# Side-chain variation at a nanobody interface with a HigA antidote protein

The target is a bacterial addiction module antidote protein of the HigA family.

Target sequence: MQMNNPAHPGRIVRQECLDAFGLSVAEAAKALGVTRQALNNVVSGRSAITPEMAVRLSKAVGNDPDFWLRLQRQYDLAQVLKNASRIKVARLKRPVRDSEVAR

Starting nanobody, numbered sequentially rather than by an antibody scheme: QWQLVESGGGLVQAGGSLRLSCTASGFIVSSFLMGWYRQTAGNEREWVAFIFINIATLYADSVKGRFTISRDNAKNTVYLQMNSLKPEDTAVYYCATKPFFSGYSPSGALYWGQGTPVTVSS

Co-folded model of the target and the binder:
Amino acid sequence: MQMNNPAHPGRIVRQECLDAFGLSVAEAAKALGVTRQALNNVVSGRSAITPEMAVRLSKAVGNDPDFWLRLQRQYDLAQVLKNASRIKVARLKRPVRDSEVAR
Amino acid sequence: QWQLVESGGGLVQAGGSLRLSCTASGFIVSSFLMGWYRQTAGNEREWVAFIFINIATLYADSVKGRFTISRDNAKNTVYLQMNSLKPEDTAVYYCATKPFFSGYSPSGALYWGQGTPVTVSS
Repeated sequence: MQMNNPAHPGRIVRQECLDAFGLSVAEAAKALGVTRQALNNVVSGRSAITPEMAVRLSKAVGNDPDFWLRLQRQYDLAQVLKNASRIKVARLKRPVRDSEVAR
Repeated sequence: QWQLVESGGGLVQAGGSLRLSCTASGFIVSSFLMGWYRQTAGNEREWVAFIFINIATLYADSVKGRFTISRDNAKNTVYLQMNSLKPEDTAVYYCATKPFFSGYSPSGALYWGQGTPVTVSS
């Protein structure tokens, strides 16, 4: 499922993994085996969910690591697509192979 | 269907002990973050203890050192061992978890058991 303006993945971590359970960042950071500052950076949107963080989230609170990384990928792509017209790319010319020449 | 059934509550004197049980059906407890909460009359439920998928545990300051959460995967059951009970521990105790969610849509509220009442007399 593609979203035009997805929320930052850190908001999802805060909402679904902390707030829903009544956990503070400090409390959740203990369970994740990270510093309070590292987790705060993720939930505030200052840091991306890295592959290591995705594994930690999966082991502590659930879902596959790929799920967490997909949220991050969707957000990152959406940010780039906001200004897609400013990304200039030339069309690559595909060589014609002998097998494709009309006979 | 998901169900959580708490048991083990009762009346106990201060300083006593109780063990609460939460047996799940419809899902495997070791695959989810499981929590114990308690509620006194007229107040919101507050968390007491969590056991995470990786077996890490977390306790509210008010129960730390007195309560122990544990998990028996063979019985699909989560326990709360409550020692050195105080009158302020009097509450209805609930276990809870929530389903995994997909994408940015919220997965919904926590799933709760019916609760098991605990009364600690002075």

All structures and outcomes below are computational predictions, and none has been tested experimentally.

## The CDR2 loop

The first candidate combines F52E and N54D. In the starting design, which serves as the initial template, binder Phe52 rests against target Ala31, Ala60 and Val61, while Asn54 shares a backbone hydrogen bond with target Lys59. The result is a large predicted loss, and the template is kept. No reliable complex emerges, plausibly because two carboxylates are costly to bury against a mostly nonpolar patch.

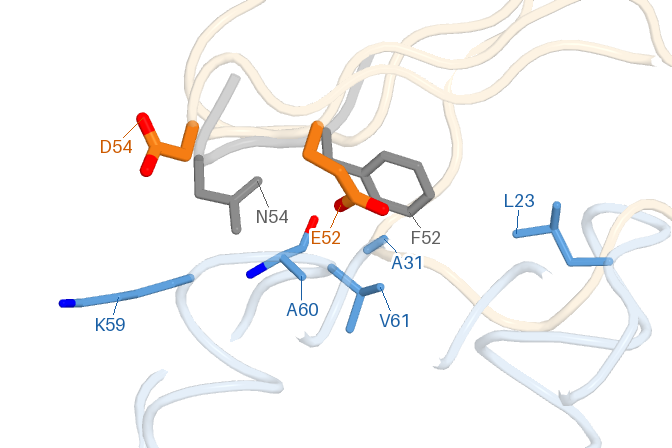
F52E and N54D overlaid on the template's pose near target Ala31, Lys59, Ala60 and Val61, with old side chains gray, new ones orange and target residues blue. Dashes in these pictures mark polar contacts in a single prediction; the discussion ignores those that don't recur across predictions.

## CDR3 and the contacts around target Phe21

F100L and G103L alter CDR3, where Phe100 lies against target Gly62 and Asn63, and Gly103 only grazes Phe67 and Leu71. The modelled interface improves, and this candidate becomes the template. Leu100 meets target Val61 and Leu103 meets Leu71, although a few contacts elsewhere lapse. Leucine may fit these hydrophobic surfaces better, but neither mutation can be credited alone.

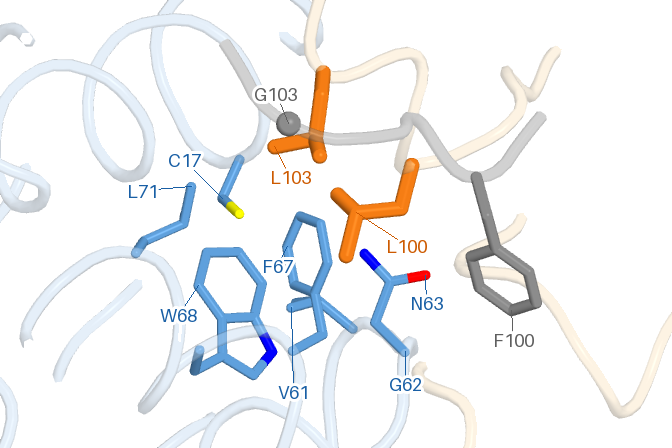
F100L and G103L beside target Val61, Gly62, Asn63, Phe67 and Leu71.

F101L replaces a ring that now touches target Asn63 and Phe67. It is predicted to improve binding and is carried forward. Leu101 contacts target Glu16 and Phe67, and its backbone hydrogen-bonds to Asn63. Binder Leu103 also reaches target Arg70, and the Gly108 backbone bonds to Glu16, suggesting that a smaller side chain lets the loop settle closer.

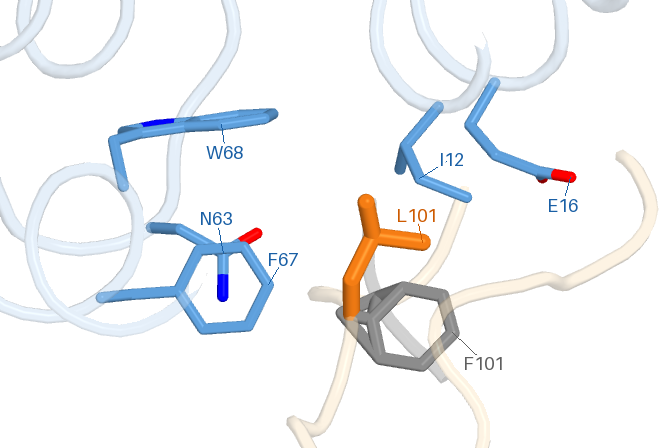
F101L among target Ile12, Glu16, Asn63, Phe67 and Trp68.

F50Y adds a hydroxyl to the CDR2 ring that sits on target Phe21 and Leu23. The candidate underperforms markedly in silico and is set aside. Tyr50 keeps both contacts and adds a hydrogen bond to the Phe21 backbone, so the contacts do not explain the loss. Burying the hydroxyl may cost more than that bond returns.

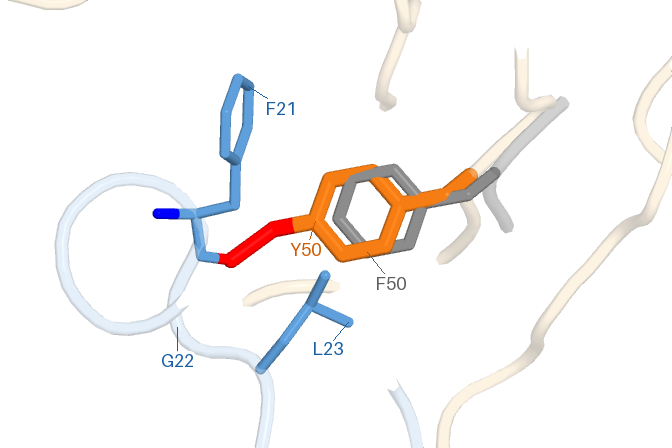
F50Y next to target Phe21, Gly22 and Leu23.

The next candidate pairs L100K with L103G. In the current template, Leu100 touches target Gly62 and Asn63, and Leu103 spans Phe67, Arg70 and Leu71. Predicted binding is essentially unchanged, so both leucines stay. Lys100 retains Asn63 and Gly103 loses nearly all contact, but binder Leu101 gains target Trp68, and Tyr104 gains Met3 and Pro6. The loop seems able to compensate by redistributing its packing.

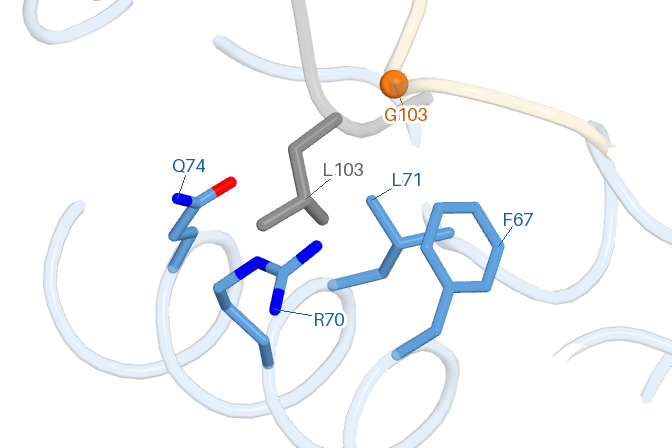
L103G opposite target Phe67, Arg70, Leu71 and Gln74.

L33P and I55G change a CDR1 leucine that touches target Phe21 and Val61, and a CDR2 isoleucine with no lasting partner on the target. Together they give a predicted gain, and both enter the template. Pro33 keeps the leucine's contacts, while Gly55 remains unengaged. Binder Asn54 now hydrogen-bonds to the backbone of target Ala31 and shifts its packing from Lys59 to Ala60, and Ala56 reaches Ala31. A hydrogen bond from binder Trp47 to target Gly22 is lost, but so is the close approach of two positive charges, binder Lys64 and target Lys30. A reseating of CDR2 may underlie the gain, though each mutation's share is unknown.

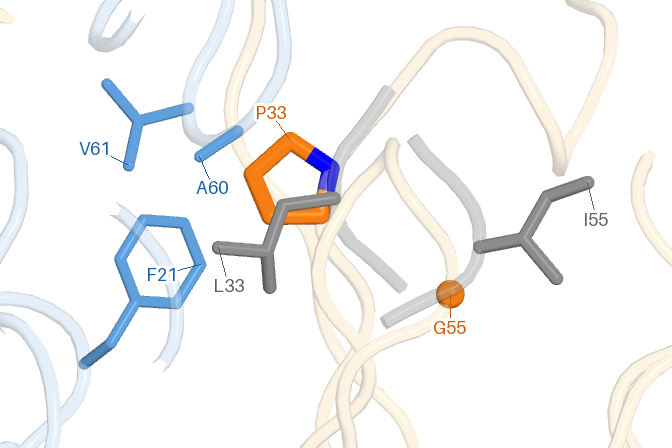
L33P and I55G with target Phe21, Ala60 and Val61.

## The flanks of CDR3 and CDR2

G108Y places a large ring on a CDR3 residue whose backbone hydrogen-bonds to target Glu16. The candidate is about level with the template in silico and is not adopted. Tyr108 merely brushes Glu16, and binder Pro106 leaves target Ile12, while Asn54 regains Lys59. The ring apparently finds little to pack against, and the hydrogen bond seems dispensable.

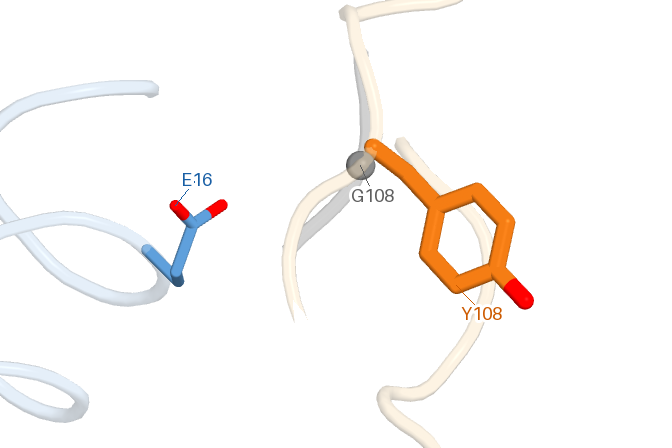
G108Y near target Glu16.

L58H and L103Y exchange two leucines, the first lying against target Glu27 and the second against Phe67, Arg70 and Leu71. Here the modelled interface deteriorates, and the template stands. Both new residues keep the same partners, leaving the cause unclear. A stiffer, more polar ring may fit less well at either site.

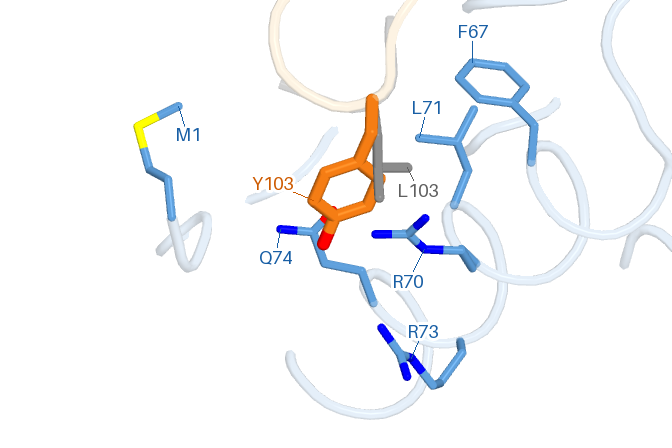
L103Y alongside target Phe67, Arg70, Leu71 and Gln74.

I53M alters a CDR2 residue that contacts target Lys59, Ala60 and Val61 and forms a backbone hydrogen bond with Ala60. The mutation is predicted to impair binding and is dropped. Met53 preserves the bond but trades Lys59 for Gly62. The branched isoleucine probably steadies this stretch of backbone better than a flexible methionine does.

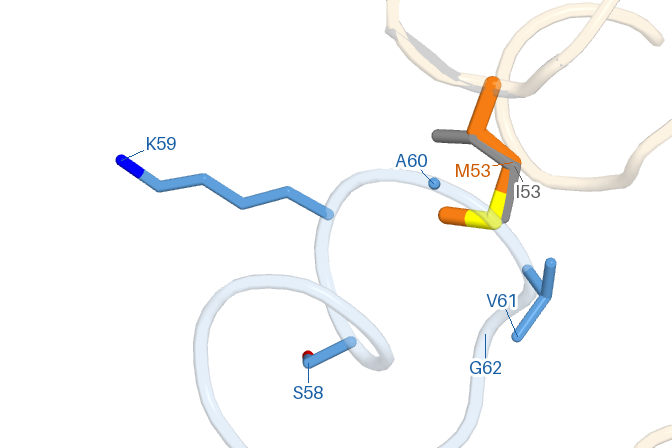
I53M against the target segment from Ser58 to Gly62.

L58K and L110N put polar residues where CDR2 meets target Glu27 and where CDR3 meets Phe21, respectively. A large predicted loss follows, and both leucines are retained. The binder can no longer be placed with confidence. Losing nonpolar cover over Phe21 could contribute, but this pair cannot separate that effect from the lysine's.

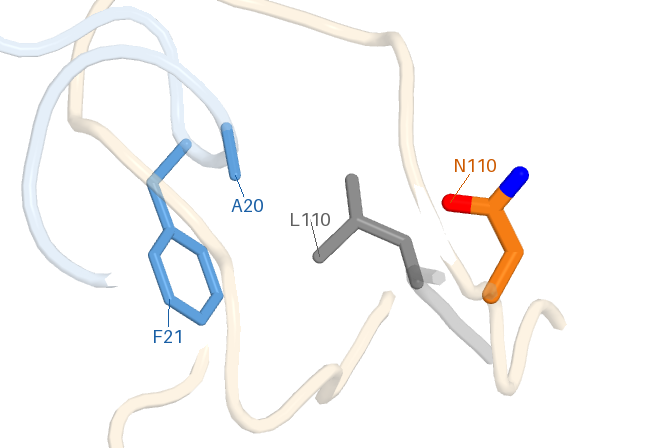
L110N superimposed on the template's pose, with target Ala20 and Phe21.

## The surface around target Phe21 and Leu23

F50I and L58P replace the ring on target Phe21 and Leu23 and the leucine on Glu27. This candidate underperforms in silico, leaving the template in place. Ile50 still touches both partners, whereas Pro58 contacts Leu23 instead of Glu27. A smaller hydrophobic face at position 50, or backbone strain from the proline, could be responsible.

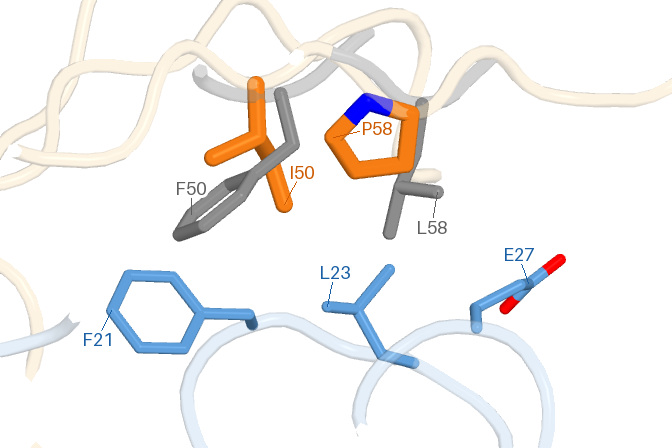
F50I and L58P with target Phe21, Leu23 and Glu27.

In the candidate carrying P33Y and L101I, the outgoing proline touches target Phe21 and Val61, and the leucine touches Glu16 and Phe67. The prediction hardly moves, and neither mutation is kept. Tyr33 adds packing on target Cys17 and a hydrogen bond to its backbone, and Ile101 adds Ile12 and Trp68. However, binder Asn54 loses its bond to target Ala31, and Lys64 again approaches target Lys30, so the effects may cancel.

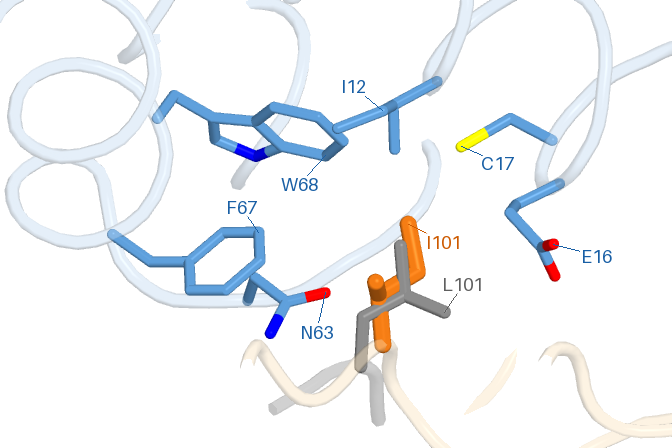
L101I among target Ile12, Glu16, Asn63, Phe67 and Trp68.

F50V shrinks the side chain on target Phe21 and Leu23, while S107T enlarges a CDR3 serine that scarcely reaches Glu16. The modelled interface deteriorates sharply, and the pair is discarded. Thr107 does contact Glu16, but Val50 loses Leu23, and framework Tyr37 leaves target Phe21 to bond with the Ala20 backbone. Valine probably underfills the site, although its effect is not isolated.

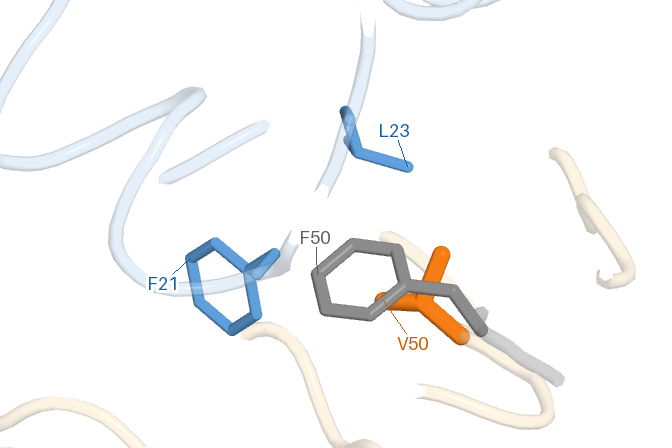
F50V facing target Phe21 and Leu23.

## The target glutamates and the patch at Ala60

L58K, now on its own, replaces the leucine lying against target Glu27. It is predicted to impair binding severely, so Leu58 remains. No dependable binding geometry is found, despite the apparent match of charges. The site seems to favor nonpolar packing along the glutamate over an ion pair. Lysine alone could therefore account for the earlier loss with L110N.

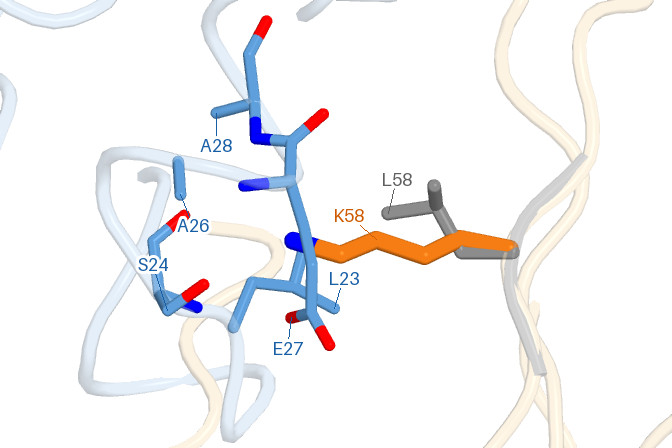
L58K overlaid on the template's pose near target Leu23, Ser24 and Glu27.

K98N shortens and neutralizes a CDR3 lysine that forms a salt bridge with target Glu16 and lies along Ala20 and Phe21. The predicted loss is large, and the lysine is kept. The candidate yields no trustworthy complex, presumably because asparagine supplies neither the charge nor the long aliphatic stem.

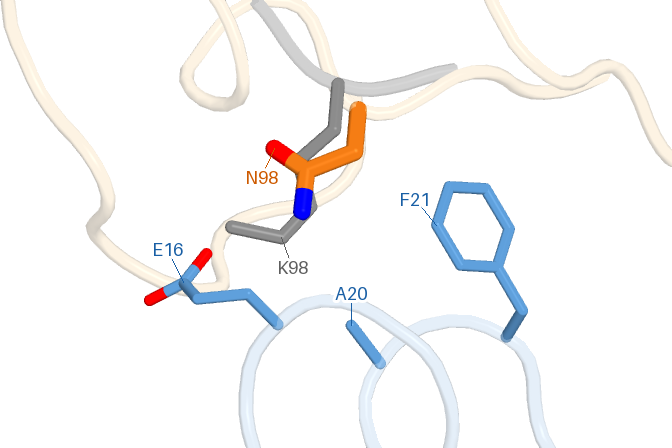
K98N with target Glu16, Ala20 and Phe21.

F52W and I53W enlarge adjacent CDR2 residues that both contact target Ala60 and Val61, with Phe52 also touching Leu23 and Ala31, and Ile53 touching Lys59. The candidate greatly underperforms in silico and does not replace the template. Its placement on the target is unresolved, possibly because two indoles crowd a site where the backbones must come close enough to hydrogen-bond.

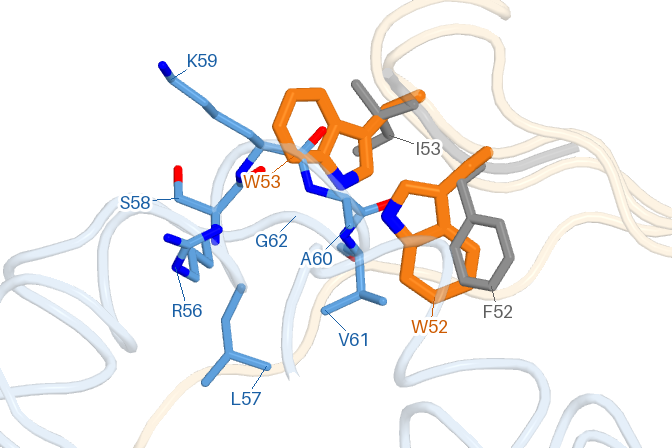
F52W and I53W superimposed on the template's pose, beside target Arg56 through Gly62.

## The interface as a whole

The best design of the series carries L33P, I55G, F100L, F101L and G103L. It far outperforms the starting nanobody in silico, and its interface is modelled with confidence.

Final sequence: QWQLVESGGGLVQAGGSLRLSCTASGFIVSSFPMGWYRQTAGNEREWVAFIFINGATLYADSVKGRFTISRDNAKNTVYLQMNSLKPEDTAVYYCATKPLLSLYSPSGALYWGQGTPVTVSS

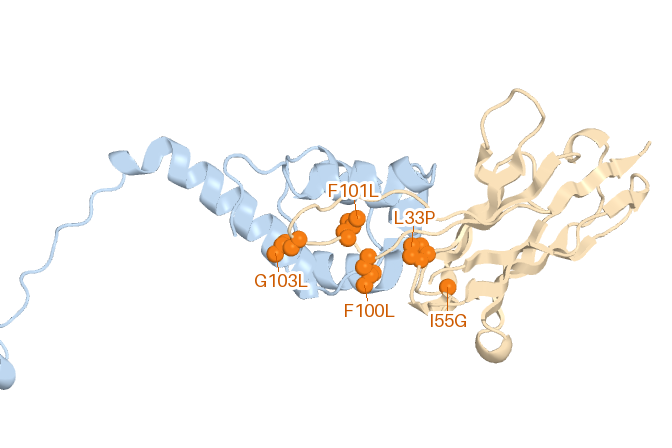
The final complex, with the target pale blue, the binder pale orange and side chains that differ from the start as orange spheres.

The predictions favor a binder that covers target Phe21, Leu23, Ala60 and Val61 with closely fitted hydrophobic side chains. Single mutations support phenylalanine at binder position 50, isoleucine at 53 and leucine at 58, together with Lys98 for the salt bridge to target Glu16. Phe52 and Leu110 contribute to the nonpolar cover but are varied only in pairs. Hydrogen bonds from binder Tyr37, Ile53 and Asn54 to the target backbone complete this core.

Near target Phe67, the models prefer an aliphatic residue to phenylalanine at binder position 101. They also favor Pro33 with Gly55, and Leu100 with Leu103, although positions 33, 100, 103 and 108 accept some alternatives with little predicted change. They disfavor paired acids at 52 and 54, paired tryptophans at 52 and 53, a hydroxyl or probably a smaller side chain at 50, lysine at 58 and asparagine at 98.